A nanobody against a bacterial DNA-binding protein

How can a nanobody cover greasy side chains when charged ones sit right beside them? That was the problem at this largely helical site on a bacterial DNA-binding protein, where tryptophan and leucines mingled with arginine, lysine and glutamate. Structures and binding effects alike were computed estimates, and none was tested at the bench.

Target: MSKYNVLMIAETEELSLEEWERLRKELLEVRQVAQILNYSVSHIYRLIDEGRLLAFKRGGRWFISRSGLEEYLRHHVEKSA

Starting nanobody: QVQLQESGGGLVQAGGSLRLSCAASGSTLNINSGGWYRQAPGKQRELVAAILPSGGIPYANSVKGRFTISRDNAANTVYLQMNSLKPEDTAVYYCNVLILSLTLDLYSYWGQGTQVTVSS

Backbone model:
Amino acid sequence: MSKYNVLMIAETEELSLEEWERLRKELLEVRQVAQILNYSVSHIYRLIDEGRLLAFKRGGRWFISRSGLEEYLRHHVEKSA
Amino acid sequence: QVQLQESGGGLVQAGGSLRLSCAASGSTLNINSGGWYRQAPGKQRELVAAILPSGGIPYANSVKGRFTISRDNAANTVYLQMNSLKPEDTAVYYCNVLILSLTLDLYSYWGQGTQVTVSS
Repeated sequence: MSKYNVLMIAETEELSLEEWERLRKELLEVRQVAQILNYSVSHIYRLIDEGRLLAFKRGGRWFISRSGLEEYLRHHVEKSA
Repeated sequence: QVQLQESGGGLVQAGGSLRLSCAASGSTLNINSGGWYRQAPGKQRELVAAILPSGGIPYANSVKGRFTISRDNAANTVYLQMNSLKPEDTAVYYCNVLILSLTLDLYSYWGQGTQVTVSS
């Protein structure tokens, strides 16, 4: 099983309004996600490595899918309750 | 509630410059993404420039090389530096910011709009 669910984010060259709005709503920084989950940045990278958190890599940096984070929380929070 | 304060618009001659600012207040939440849109009379609102969390900066082709978007995260402010202005840039310019809450709700806020008029 792949350890990463990675989508290449091309350099934005020309975007329709719909494409731009989708990207603006989908991308999160790792530090932002760490704050939301109350985890360390290292823990976030481990979740990415384990394939548990959908992420994108661009320019040597990781970015988290907002929809992937929602999916993670849905399963993780429900199991913890 | 979050409020946006837009400023920097006005009347300028072709070839001139303006700097638009959009400051978010009323919340300590960080701007997830900032963008500038414009709408000329009789036309649909169009994207001018945006800052993505990844640092990607899409620009409309018509403004590439002339406009620069930037942000100051400490001030919760997004800027649009507009150089080499043309009459075709005349429009009402709107700031849009996306703020992500700790519960993953994504809130979209729009400024009231600021008029930019470029005379020939």

Numbering runs sequentially along each chain, without an antibody scheme. Every swap was made in the nanobody, and each design was built from and compared with the best so far, called the parent.

Design 1. Ser33Tyr, Pro58Thr and Leu98Met came first. Ser33 had hydrogen-bonded to target Arg24, Leu98 had leaned on that arginine, and Pro58 had rested on target Trp20. Computed binding fell sharply, and no reliable binding geometry emerged. Tyrosine may have been too bulky for the serine's place, though any of the swaps could have contributed.

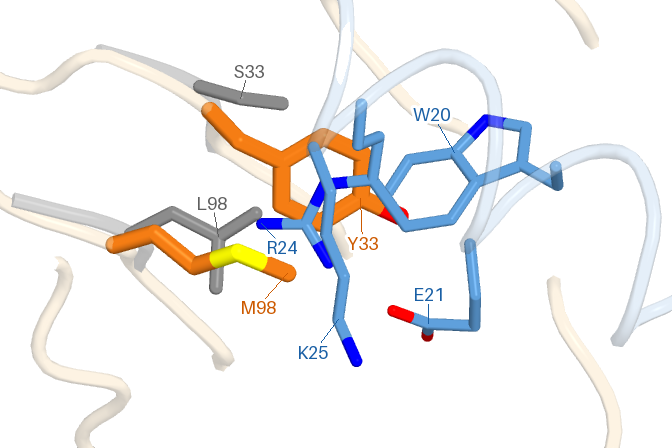
Leu98Met and Ser33Tyr are overlaid on the parent's pose near target Trp20 and Arg24, with old side chains gray, new ones orange and target residues blue. Dashes in these pictures mark polar contacts in a single prediction; some don't hold up in repeat predictions, and the text doesn't count them.

Design 2. Ala50Asn and Asn96Val changed a contact with target Trp20 and a hydrogen-bonding partner of Arg24, while Leu102Lys changed a residue without a steady partner. Computed binding dropped steeply, leaving the placement uncertain. Valine's side chain cannot hydrogen-bond, which may have mattered beside the arginine.

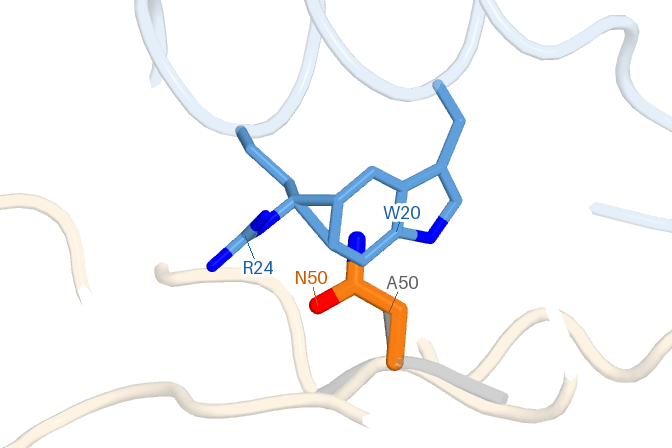
Ala50Asn is overlaid on the parent's pose near target Trp20 and Arg24.

Design 3. Ser33Ala removed the hydroxyl beside target Arg24, and Ile57Val and Leu102Arg altered positions with no lasting contact. Computed binding went down. The complex was poorly defined, but the missing hydroxyl was a plausible cause.

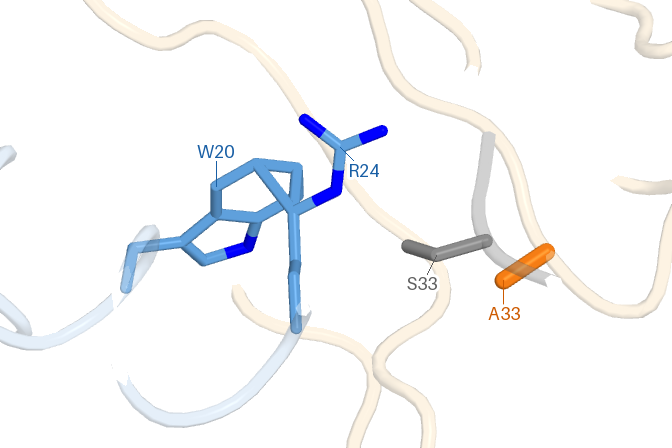
Ser33Ala is overlaid on the parent's pose beside target Trp20 and Arg24.

Design 4. Ser33Ala and Leu102Val accompanied Leu52Glu and Leu104Phe. Leu52 had lain against target Arg24 and Leu27, and Leu104 against Ile36, Leu69, Glu70 and Leu73. The result was a large fall in computed binding, without a dependable pose. A charge beside target Leu27 or a ring at binder position 104 might have fitted badly.

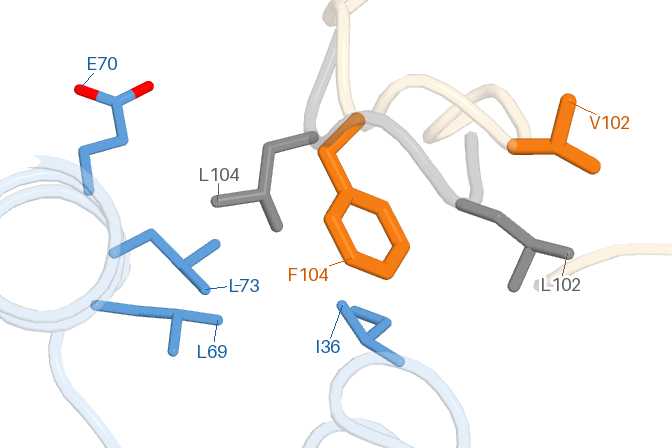
Leu104Phe and Leu102Val are overlaid on the parent's pose near target Ile36, Leu69 and Leu73.

Design 5. Gly35Asn, Asn96Ile, Leu98Ile and Leu104Ile came together. The first three positions had met target Arg24, the glycine only faintly, and the last had covered the patch around Leu69. Computed binding went far down, and the model found no convincing placement. Reshaping so much around one arginine may have spoiled its fit.

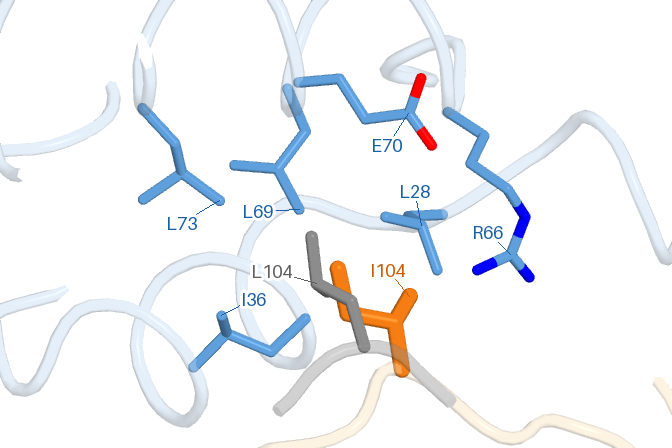
Leu104Ile is shown near target Ile36, Leu69 and Leu73.

Design 6. Leu104Gly removed the side chain on that patch, Leu106Phe enlarged a contact with target Lys25, and Ile57Thr changed a residue with no steady partner. Again computed binding fell heavily, with the pose unresolved. Glycine presumably left the nonpolar patch uncovered.

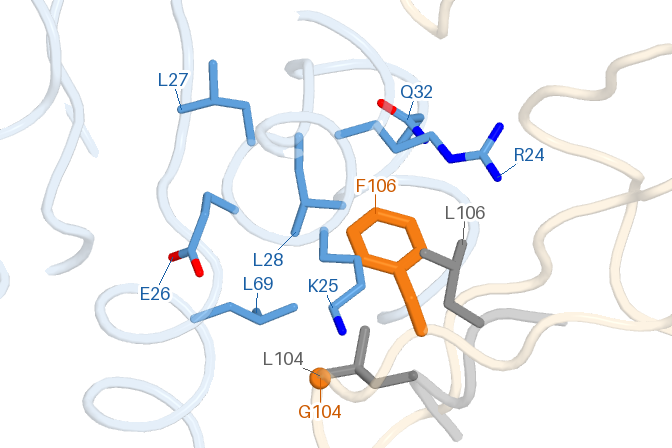
Leu104Gly and Leu106Phe are shown near target Lys25, Leu28 and Leu69.

Design 7. The swaps were Gly34Leu, Leu52Val, Ser54Asp and Leu104Met. Gly34 had grazed target Arg24, Leu52 had met Arg24 and Leu27, Ser54 had touched Phe63, and Leu104 had occupied the Leu69 patch. Computed binding declined. No trustworthy structure resulted, so the cause stayed open.

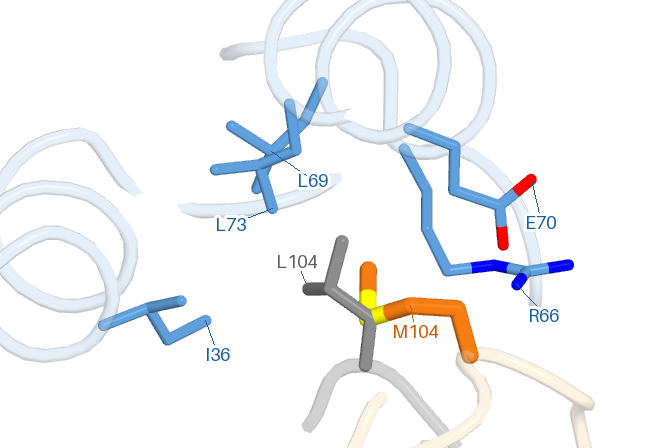
Leu104Met is overlaid on the parent's pose near target Ile36, Leu69 and Leu73.

Design 8. Leu104Val, Leu106Ile and Ser108Asp all lay in CDR3. The leucines had touched the target's Leu69 patch and Lys25, respectively, and the serine had lacked a steady partner. Computed binding went up, making this the parent. Asp108 formed salt bridges with target Arg24 and Lys25, and Ile106 reached Arg66 as well as Lys25. Val104 kept the nonpolar patch and added a backbone hydrogen bond to Arg66. Charge pairing probably helped, although binder Ser33 lost a hydrogen bond to Arg24.

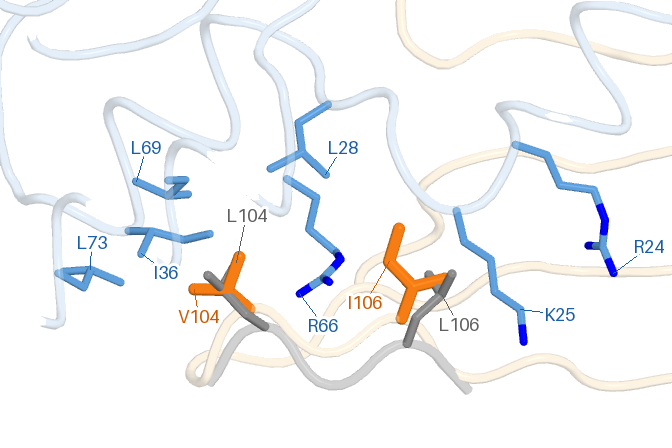
Leu104Val and Leu106Ile are shown with target Lys25, Arg66 and Leu69.

Design 9. Leu98Asn, Val104Tyr and Ile106Glu replaced aliphatic residues that had touched target Arg24, the Leu69 patch, and Lys25 with Arg66, respectively. Computed binding plunged, and the pose became unreliable. Even beside basic residues, polar groups may have been poor substitutes for hydrocarbon contact.

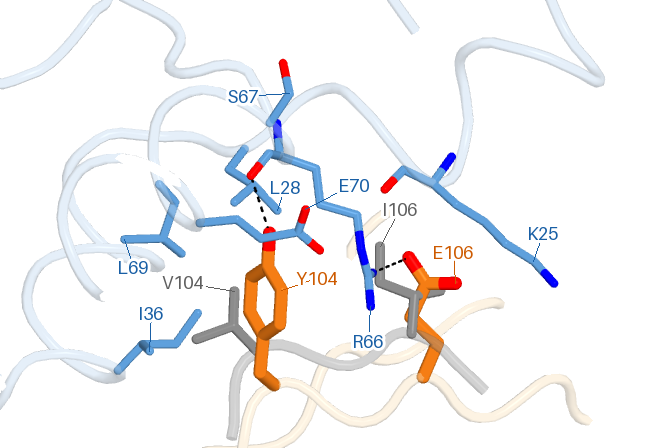
Val104Tyr and Ile106Glu are shown near target Lys25, Arg66 and Leu69.

Design 10. Leu98Phe, Val104Leu and Ile106Phe enlarged those same contacts, and Gly34Ala changed a residue now without a steady partner. Computed binding went down. Ala34 brushed target Trp20, Phe98 met Lys25 instead of Arg24, Phe106 traded Lys25 for Leu28, and Leu104 lacked the backbone bond to Arg66. The extra bulk may have unsettled the loop.

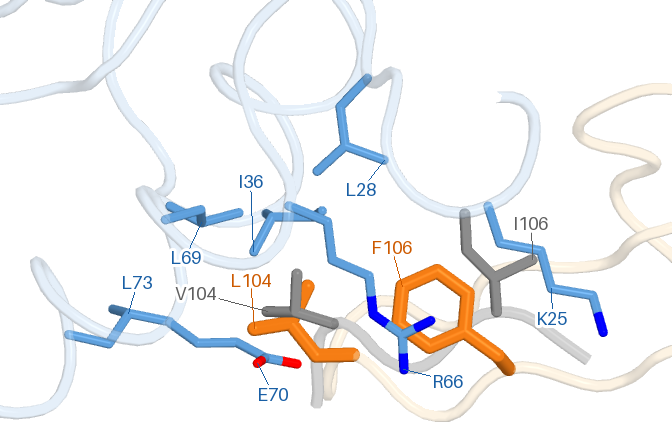
Val104Leu and Ile106Phe are shown with target Leu28, Arg66 and Leu69.

Design 11. Pro58Ala, Ser101Gly and Val104Leu followed. Pro58 had rested on target Leu17, Ser101 had skimmed Ile36, and Val104 had covered the Leu69 patch. Computed binding decreased. In a shifted pose, Ala58 met target Trp20 and binder Leu52 gained contacts, but Leu104 lost Ile36, Leu73 and Arg66, and Asp108 lost its bridge to Lys25. Those CDR3 losses probably outweighed the gains.

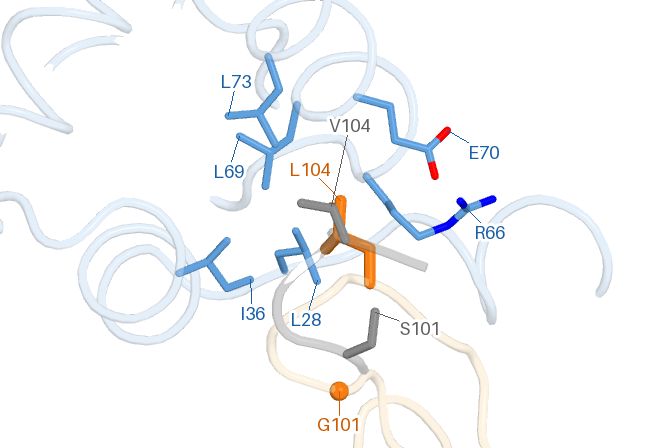
Val104Leu and Ser101Gly are shown near target Ile36, Leu69 and Glu70.

Design 12. Here the swaps were Asn30Phe, Leu52Ile, Pro53Ile and Leu102Tyr. Asn30 and Leu102 had grazed target Gln32 and Ile36, respectively; Leu52 had touched Trp20 and Phe63, and Pro53 had touched Glu29. Computed binding fell. Both new rings reached target Ile36 and Ile53 added Leu27, but Ile52 lost Phe63 and binder Asn32 lost its hydrogen bond to Leu27's backbone. Added surface apparently did not compensate.

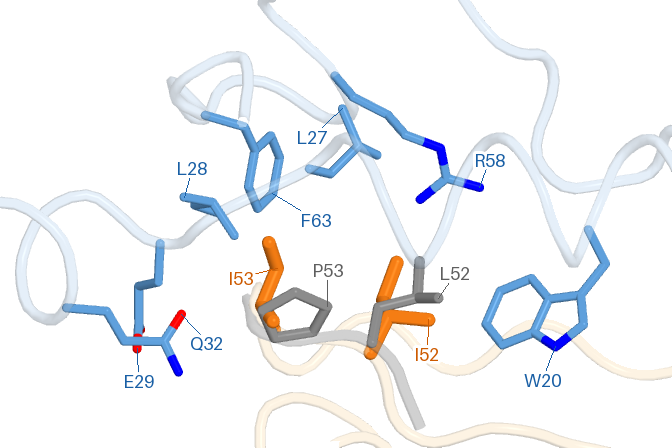
Pro53Ile and Leu52Ile are shown with target Trp20, Leu27 and Phe63.

Design 13. Asn32Arg replaced that backbone-bonding residue, Leu100Arg replaced a contact with target Leu28 and Ile36, and Tyr59Phe changed a faint contact with Leu17. Computed binding dropped a long way, with no credible pose. Arginine may have been too long and too charged for these places.

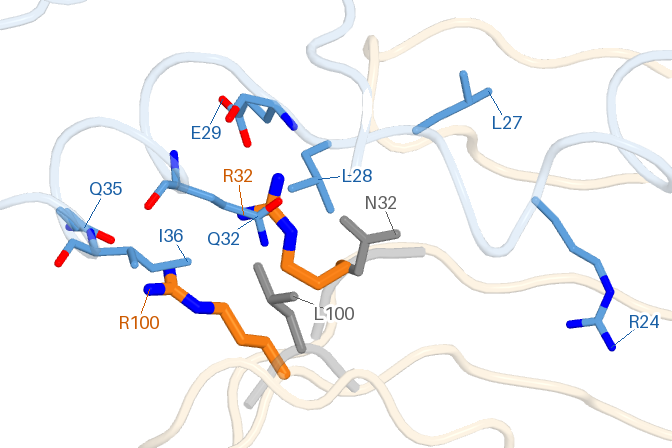
Leu100Arg and Asn32Arg are overlaid on the parent's pose near target Leu27, Leu28 and Ile36.

Design 14. Ser54Thr, Gly56Ser and Ile57Thr clustered in CDR2. Ser54 had skimmed target Arg61 and Phe63, Gly56 had skimmed Arg61, and Ile57 had made no lasting contact. Computed binding rose, and this became the parent. The pose shifted, putting Thr54 against target Arg58 and Phe63 and Ser56 against Trp20; Thr57 still had no partner. Binder Asn32 gained a hydrogen bond to Glu29's backbone, while Val104 lost Arg66 and Leu69. Slightly fuller side chains may have seated CDR2 better.

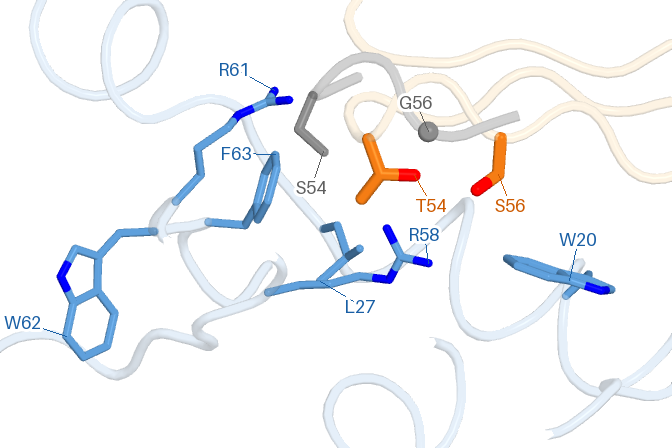
Ser54Thr and Gly56Ser are shown with target Trp20, Arg58 and Phe63.

Design 15. Leu29Arg came with Gly34Ala, Pro58Ala and Ser101Gly. Leu29 had touched target Gln35 and Ile36, Gly34 had grazed Arg24, Pro58 had rested on Trp20, and Ser101 had lacked a steady partner. Up went computed binding, giving a new parent. The pose moved again: Arg29 hydrogen-bonded to target Gln35, Ala58 and Leu52 met Leu15, and framework Tyr37 traded its hydrogen bond with Glu21 for one with Trp20. All but Leu29Arg had appeared in losing designs, so either the arginine or the changed context may have made the difference.

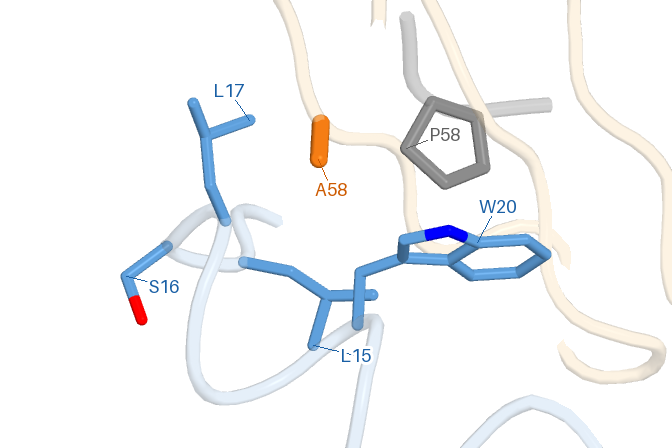
Pro58Ala is shown with target Leu15, Leu17 and Trp20.

Design 16. Asn32Phe, Pro53Met and Leu98Thr were combined. Asn32 had hydrogen-bonded to target Leu27's backbone, Pro53 had touched Leu27 and Phe63, and Leu98 had spanned Arg24 and Lys25. Computed binding went down sharply. Phe32 touched target Lys25, Leu27 and Leu28 without that bond, Met53 met Glu29 instead, and Thr98 kept only Lys25. Binder Tyr37 also lost its bond to Trp20, suggesting a wider loosening.

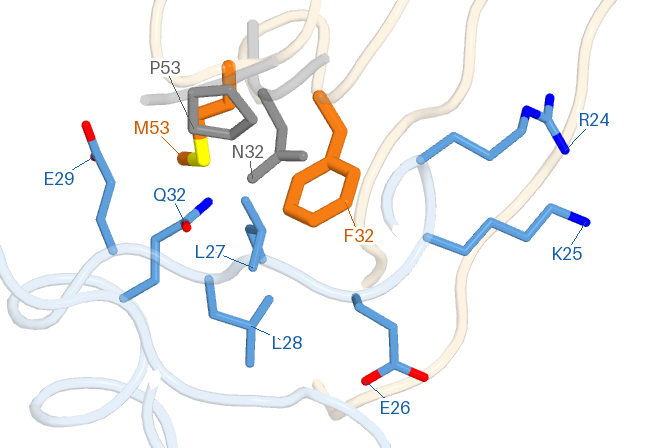
Asn32Phe and Pro53Met are shown with target Leu27, Leu28 and Glu29.

Design 17. Ser33Ala, Leu98Ile and Asp108Ser all bore on target Arg24. Ser33 had hydrogen-bonded to its backbone, Leu98 had lain against it and Lys25, and Asp108 had formed salt bridges with both. Computed binding suffered a large drop. Ala33 still touched target Trp20 and Arg24 but made no hydrogen bond, Ile98 kept only Lys25, and Ser108 merely brushed the pair. Losing polar and nonpolar support together was the likely cost.

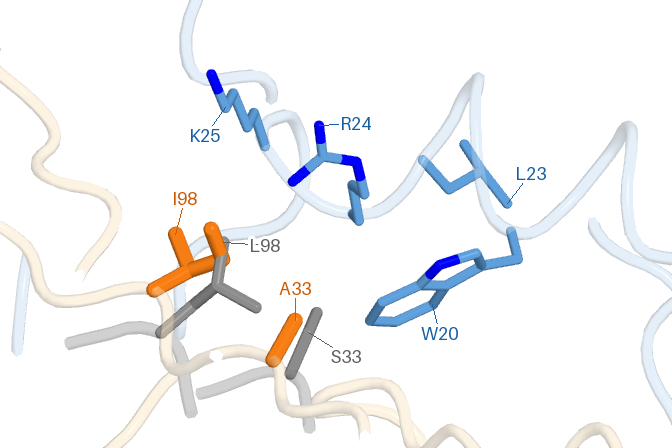
Ser33Ala and Leu98Ile are shown with target Trp20, Arg24 and Lys25.

The best overall was design 15, which carried the swaps of designs 8, 14 and 15. Its computed binding stood far above the start, although its modeled interface was only moderately certain.

Final nanobody: QVQLQESGGGLVQAGGSLRLSCAASGSTRNINSAGWYRQAPGKQRELVAAILPTGSTAYANSVKGRFTISRDNAANTVYLQMNSLKPEDTAVYYCNVLILGLTVDIYDYWGQGTQVTVSS

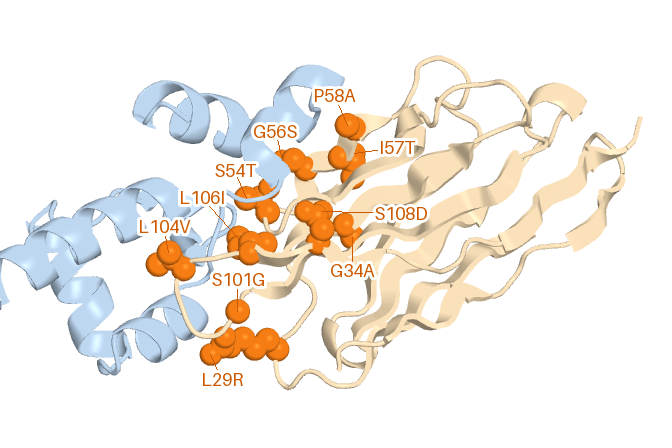
The final complex is shown with the target pale blue, the nanobody pale orange and side chains differing from the start as orange spheres.

So what did this target want? With every swap tested in company, the predictions favored combinations. Around target Arg24 and Lys25, they favored a small hydroxyl at binder Ser33, hydrocarbon contact from Leu98 and Ile106, and negative charge at Asp108. The target's Leu15, Trp20, Leu27 and Phe63 suited binder Leu47, Ala50, Leu52, Pro53, Thr54 and Ala58, with Ser56 and Thr57 hydrogen-bonding to the backbone of the nearby target loop. Binder Leu100 and Val104 supplied aliphatic cover for target Leu28, Ile36 and Leu69, while Arg29, Asn32 and Tyr37 added hydrogen bonds.

The predictions argued against replacing binder Ser33 or Leu98, giving up the polar side chains at 32, 96 or 108, putting aromatic rings at 104 or 106, or placing charges at 52, 100 or 106.